# Fitting a helical minibinder to a cyanobacterial PAS domain

A histidine on one of the target's strands offers a hydrogen bond in the midst of hydrophobic side chains. That target is a PAS domain-containing protein from Cyanophyceae, and the binder is a three-helix minibinder of 63 residues.

Target sequence: MSDSWTPGAVDALRQQHNLPFVRTDAQGKVVEFNDRFRLIYGWDDRLVGQTIGMILPESFRELHHAGFSRFKLTETSKLLDHPLELATICSNGAEIRSEHFIVAECSDSGGWSFAATLRPLEGPHAC

Starting binder: SRRIARYFAIAAWMVMAMGARASPEARRVKDEIMERMAKGPSSEEERREIMRLLKRFFELAQQ

Modelled complex:
Amino acid sequence: MSDSWTPGAVDALRQQHNLPFVRTDAQGKVVEFNDRFRLIYGWDDRLVGQTIGMILPESFRELHHAGFSRFKLTETSKLLDHPLELATICSNGAEIRSEHFIVAECSDSGGWSFAATLRPLEGPHAC
Amino acid sequence: SRRIARYFAIAAWMVMAMGARASPEARRVKDEIMERMAKGPSSEEERREIMRLLKRFFELAQQ
């Protein structure tokens, strides 16, 4: 029974080794990321314990452009049918526009966890 | 339920992105959103309360 686990939403993303992957605890503090994320965005283990906000844009304009200024329950399919495109901050401060595919999962211990895979898009790679 | 979890995950991502530089009031709303999400909203009432807080947060974050 305990070994019949199929990957949950977070595990499914973690298994995509060819995409940058990052996970946070319920408070948005980074708890893990993969080698691909490190390679492309340049972060090292000092990111663990920091807010995921360190890799995300601070500008409301960026998030408004992505269409998230209108959170309506009746429009959830529009939100879920499109990847979230954001400027994504590298450890050196450079930005890479990236698609974020975000999931959440409640762990067996009862806490929520958030995770994403990122896909870098056309733009400067300074990391 | 998986779709709802993804919706709130996206909302949490955005709230975390905007909250680092938000006003004190917006940050308090952010903290309540994250606390409620961490507990796992299991009822429609709980989900609607998070939606109300999200609307409030985005209004505050716009200015």

The structures and binding effects here are all computed, so treat them as plausible estimates rather than measurements.

## The central pocket and its rim

The binder lays helix 1 across the site, with Trp13 hydrogen bonding to that histidine, target His100. Each variant is built on the current lead, initially the starting binder, and every mutation is in the binder.

Next to the current lead, the Arg21 to Lys variant is predicted to bind equally well. In the loop after helix 1, arginine only grazes target Glu58, whereas lysine forms a salt bridge with it. Water may compete too well for this pairing to matter, and Arg21 stays.

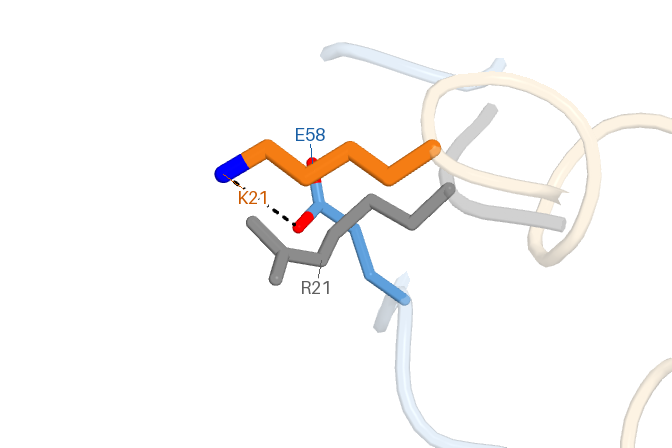
Arg21 to Lys beside target Glu58, with the old side chain gray, the new one orange and the target blue. In every panel, a dashed line is a polar contact in that particular model; the discussion ignores those that don't recur across predictions.

In the Trp13 to Asn variant, the modelled interaction is weakened. Besides bonding to His100, tryptophan rests against target Val22, Ile52, Leu56, Ile102, Phe114, Ala115 and Ala116. Asparagine cannot be placed reliably and is probably too small and polar for this pocket, so Trp13 stays.

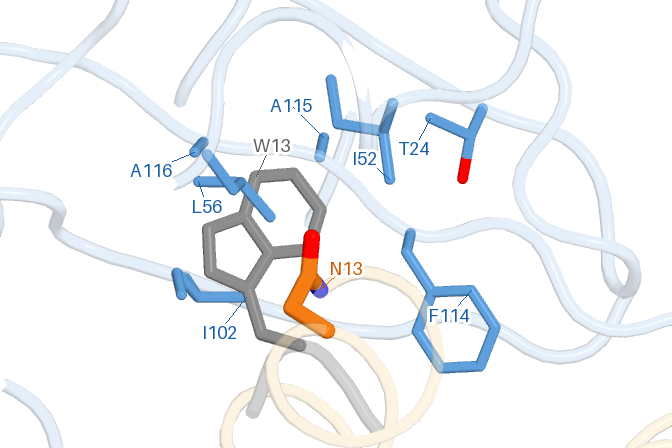
Trp13 to Asn among target residues including Ile52, Leu56, Ile102 and Phe114.

Arg21 to Gln is predicted to be neutral for binding. Glutamine hydrogen bonds to target Glu58, and binder Arg6 gains bonds to the target backbone. As with lysine, closer contact with Glu58 brings no clear benefit, and the lead is unchanged.

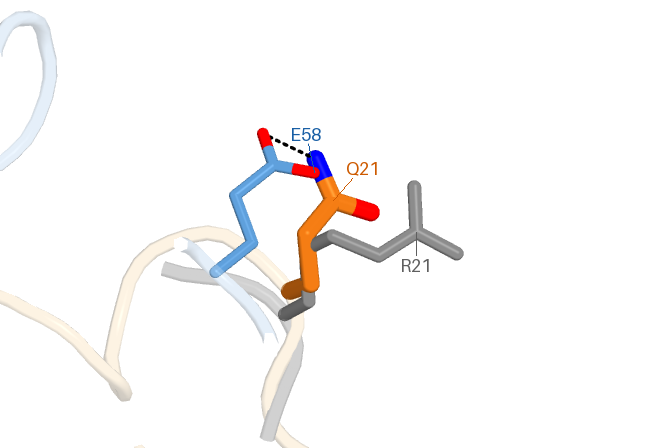
Arg21 to Gln beside target Glu58.

Computed binding after Glu44 to Phe is on par with that of the current lead. This helix 3 glutamate just brushes target Leu73, and phenylalanine finds no lasting partner. The ring apparently has nothing to bury itself against, and it is not kept.

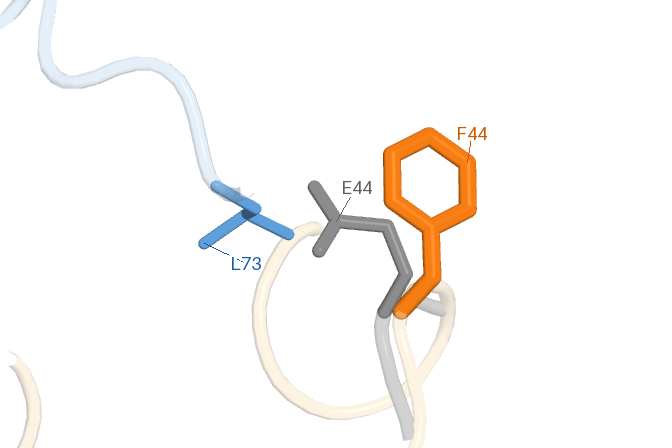
Glu44 to Phe near target Leu73, with the old binder laid onto the new pose.

Compared with the current lead, the Met16 to Phe variant is expected to bind better. Methionine on helix 1 touches target Gly28 and Ile52; phenylalanine keeps both and adds Gln27 and Phe114. A flat, rigid ring plausibly suits the surface left open by a glycine. This becomes the lead.

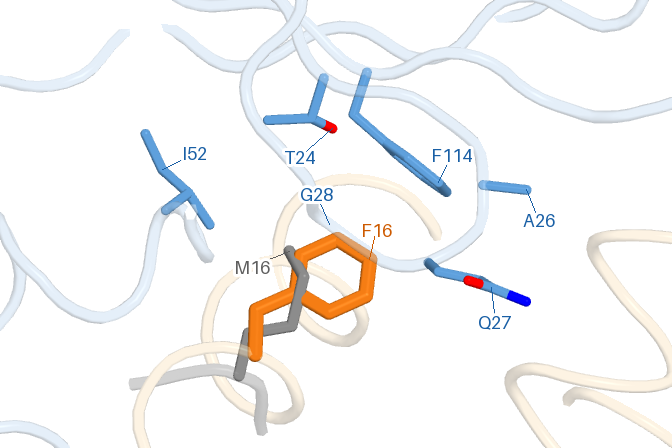
Met16 to Phe with nearby target residues including Gln27, Gly28, Ile52 and Phe114.

With Met14 to Tyr, the predicted interaction is strengthened. Both side chains reach from helix 1 to target Leu63, Phe68 and Leu84, so a change of partners does not explain the gain. The ring may fill the space better or adjust how the binder sits, since binder Met34 and Met37 gain backbone hydrogen bonds to target Gln27 and Trp112, respectively. Tyr14 is carried forward.

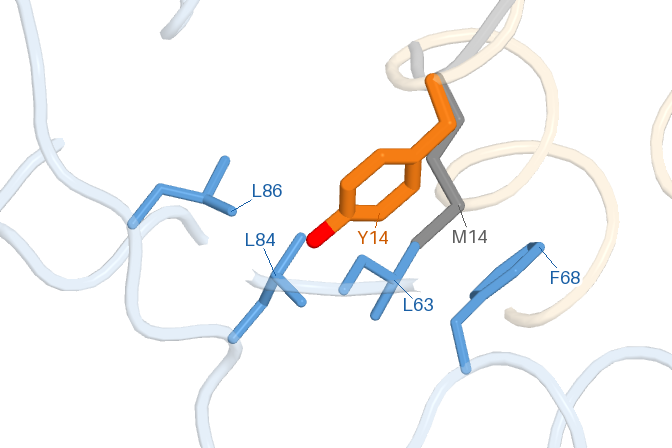
Met14 to Tyr beside target Leu63, Phe68, Leu84 and Leu86.

## Helices 1 and 3 along the aromatic patches

Phe8 to Tyr is computed to be unfavorable for binding. Phenylalanine on helix 1 nestles among target Trp5, Trp112 and Phe114, while tyrosine retains only Trp5. The backbone bonds from binder Met34 and Met37 also disappear. A hydroxyl seems hard to accommodate in this aromatic cluster, and Phe8 stays.

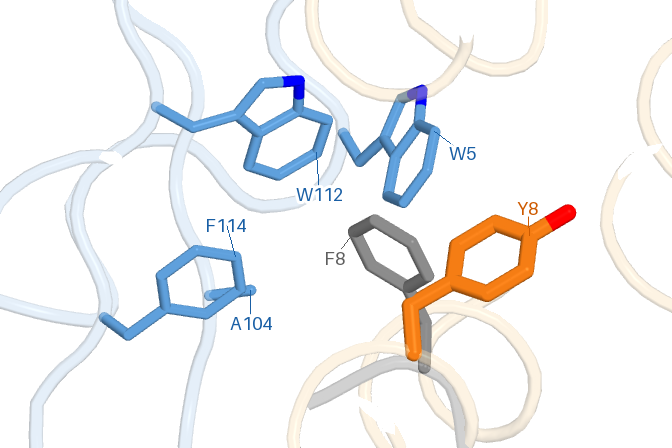
Phe8 to Tyr among target Trp5, Ala104, Trp112 and Phe114.

Predicted binding after Phe8 to Trp is worse than that of the current lead. The larger ring keeps only target Trp112, and binder Met37 loses its backbone bond to that residue. Shape evidently matters here as well as aromatic character, so this mutation is dropped too.

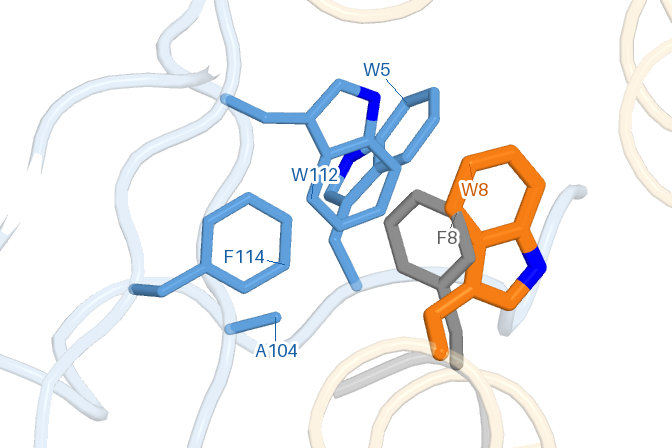
Phe8 to Trp among target Trp5, Ala104, Trp112 and Phe114.

The variant combining Arg2 to Tyr with Gln62 to Ala is expected to bind about as well as the current lead. Near the N-terminus, Arg2 has no stable partner, and tyrosine only skims target Phe101. On helix 3, alanine replaces a hydrogen bond to target Ser69 with simple packing. Neither is adopted.

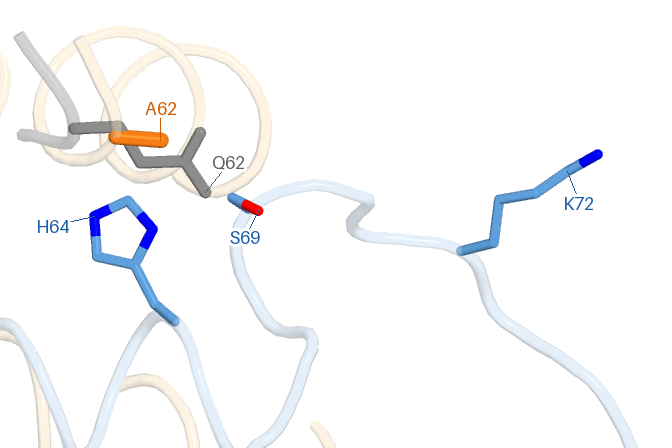
Gln62 to Ala near target His64, Ser69 and Lys72.

In the Val15 to Ala variant, the modelled interaction is strengthened. Neither residue makes lasting contact with the target, so the effect is presumably indirect. Alanine favors helices more than β-branched valine does and may let helix 1 settle differently. Binder Phe8 gains target Ala104 but loses Trp5, binder Met34 trades target Gln27 for Trp112, and binder Met37 picks up Trp5. Ala15 joins the lead.

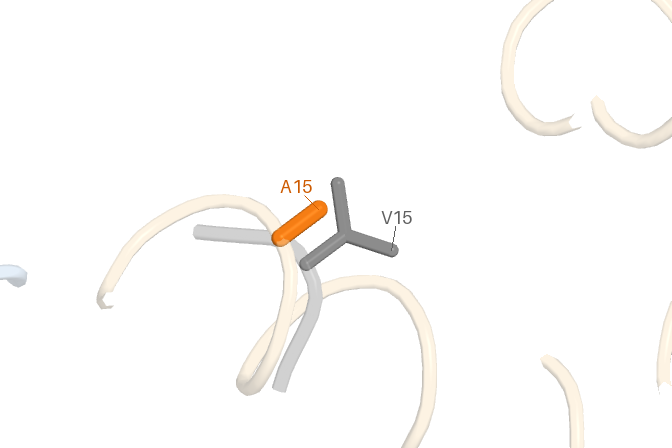
Val15 to Ala, with no target residue close enough to be drawn.

Ile10 to Thr is predicted to be unfavorable for binding. Isoleucine on helix 1 leans against target Phe68, whereas threonine loses that contact and scarcely reaches target Leu84 and Ile102. A shorter, polar side chain probably covers this greasy surface poorly, and Ile10 stays.

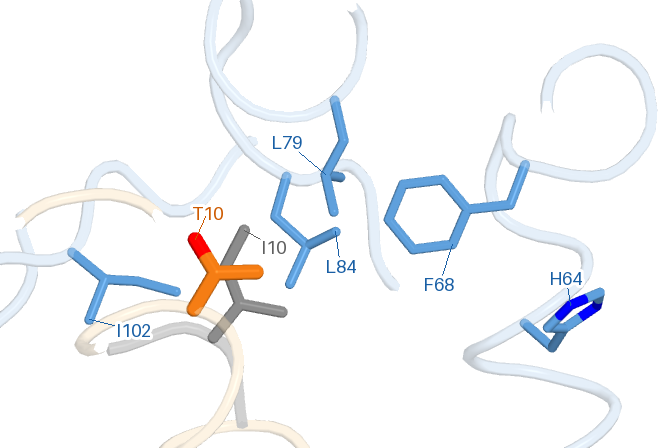
Ile10 to Thr with nearby target residues including Phe68, Leu84 and Ile102.

After Arg3 to Glu, computed binding is level with that of the current lead. At the start of helix 1, arginine forms a salt bridge with target Glu75 and lies against Leu80; glutamate merely grazes Leu80. Tolerating a charge reversal suggests that the bridge contributes little. The lead keeps Arg3.

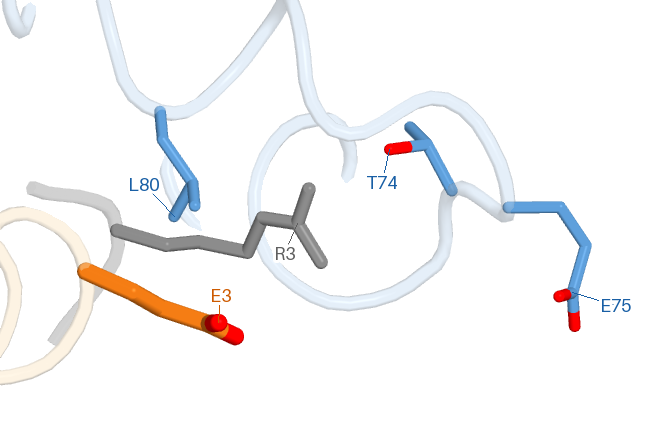
Arg3 to Glu near target Thr74, Glu75 and Leu80.

Next to the current lead, the variant with Phe8 to Tyr and Phe58 to Ala is predicted to bind worse. Tyr8 holds target Trp112 and Phe114 but loses Ala104, while Ala58 on helix 3 holds target Phe68 but loses Leu73. Tyr8 alone is unfavorable in an earlier lead, so the cost of Ala58, if any, is unclear. Both are discarded.

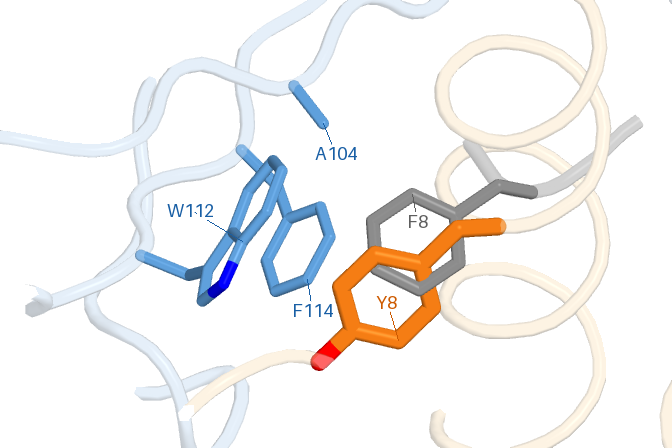
Phe8 to Tyr beside target Ala104, Trp112 and Phe114.

## The end of helix 1 and the flanking loops

With Ala22 to Leu and Pro24 to Glu together, the computed interaction is strengthened. Position 22 lies in the loop and position 24 at the start of helix 2, and neither has a stable target contact before or after. The contacts leave the gain unexplained, though the pair might stabilize the binder's own turn. Both are carried forward, and neither can be credited alone.

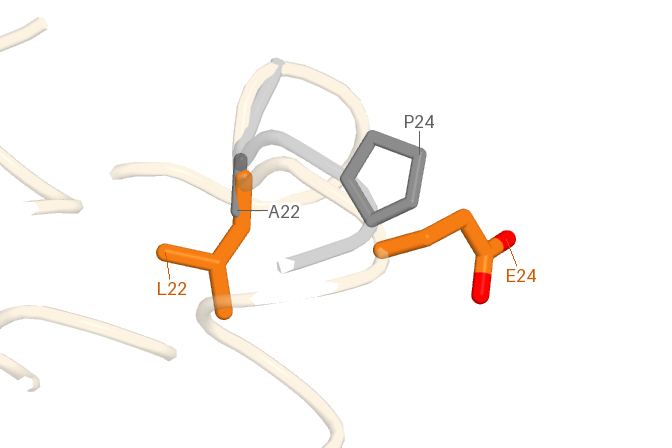
Ala22 to Leu and Pro24 to Glu, with no target residue close enough to be drawn.

Phe16 to Val is expected to be unfavorable for binding. Valine still meets target Gln27, Gly28 and Phe114 but no longer reaches Ile52. The full span of the ring appears to matter, and Phe16 stays.

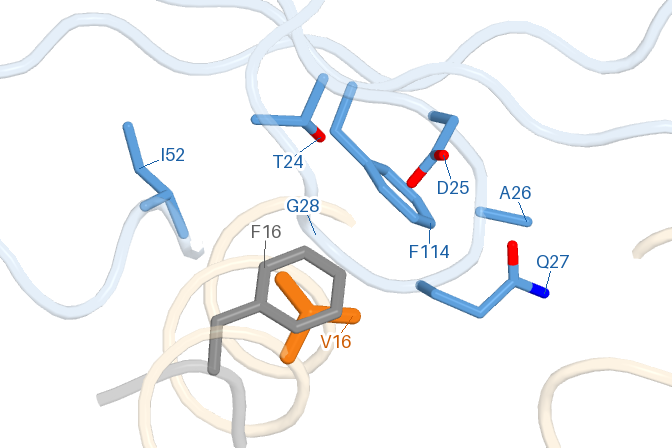
Phe16 to Val with nearby target residues including Gln27, Gly28, Ile52 and Phe114.

Predicted binding after Arg21 to Trp and Met51 to Tyr is on par with that of the current lead. Tryptophan gives up arginine's hydrogen bond to the backbone of target Glu58. On helix 3, tyrosine replaces methionine's packing against target Leu73 with glancing contacts to Leu73 and Glu75. These edge positions seem forgiving, and the lead is unchanged.

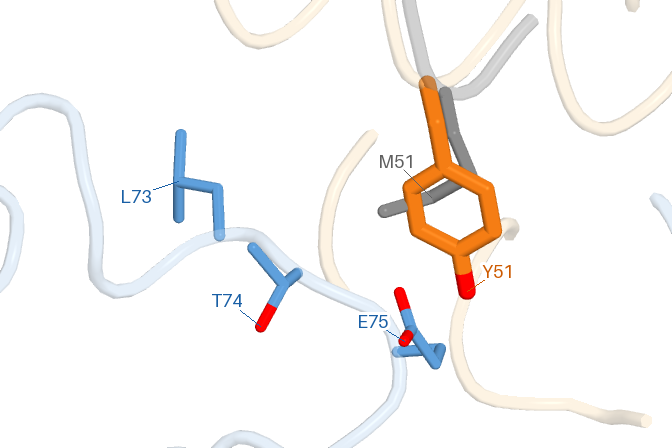
Met51 to Tyr near target Leu73, Thr74 and Glu75.

Against the current lead, the variant with Phe16 to Leu and Ala17 to Tyr is predicted to bind far worse. Leucine, like valine, loses target Ile52. Alanine fits against target Leu56 and Phe60, whereas tyrosine extends along Gly53, Leu56, Pro57 and Glu58, hydrogen bonding to the backbone of the last two. Meanwhile, binder Arg6, Phe8 and Ala9 lose contacts with the target's strands. The bulky tyrosine may lever helix 1 out of place, but the mutations cannot be separated, and neither is kept.

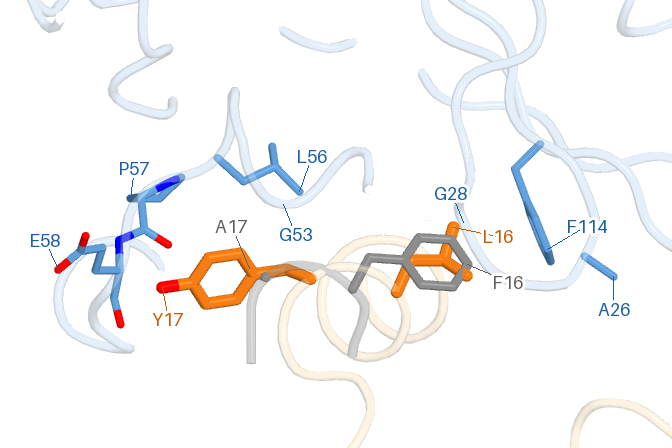
Phe16 to Leu and Ala17 to Tyr among target residues including Gly28, Leu56, Pro57, Glu58 and Phe114.

## The whole interface

The best design combines Met14 to Tyr, Val15 to Ala, Met16 to Phe, Ala22 to Leu and Pro24 to Glu. Its predicted binding is far better than that of the start, and its interface is modelled with confidence.

Final binder: SRRIARYFAIAAWYAFAMGARLSEEARRVKDEIMERMAKGPSSEEERREIMRLLKRFFELAQQ

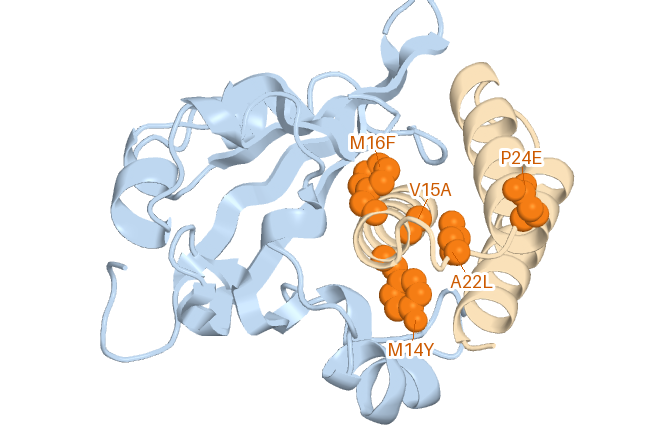
The final complex, with the target pale blue, the binder pale orange and side chains that differ from the start as orange spheres.

The predictions favor an interface carried by well-fitted hydrophobic and aromatic side chains on binder helix 1. Trp13 fills the central pocket and bonds to target His100, Phe8 meets target Trp112 and Phe114, and Phe16 spans target Gly28, Ile52 and Phe114. Position 10 prefers isoleucine to threonine, and position 14 prefers tyrosine, which ends up against target Phe60, Leu63 and His64. Away from the contact surface, the models favor Ala15 and the Leu22 and Glu24 pair.

They argue against small polar residues at binder positions 10 and 13, tyrosine or tryptophan at 8, and shorter aliphatic side chains at 16. More tentatively, they favor keeping position 17 small. Extra salt bridges and hydrogen bonds at the rim offer little predicted benefit, so the fit of helix 1 comes first.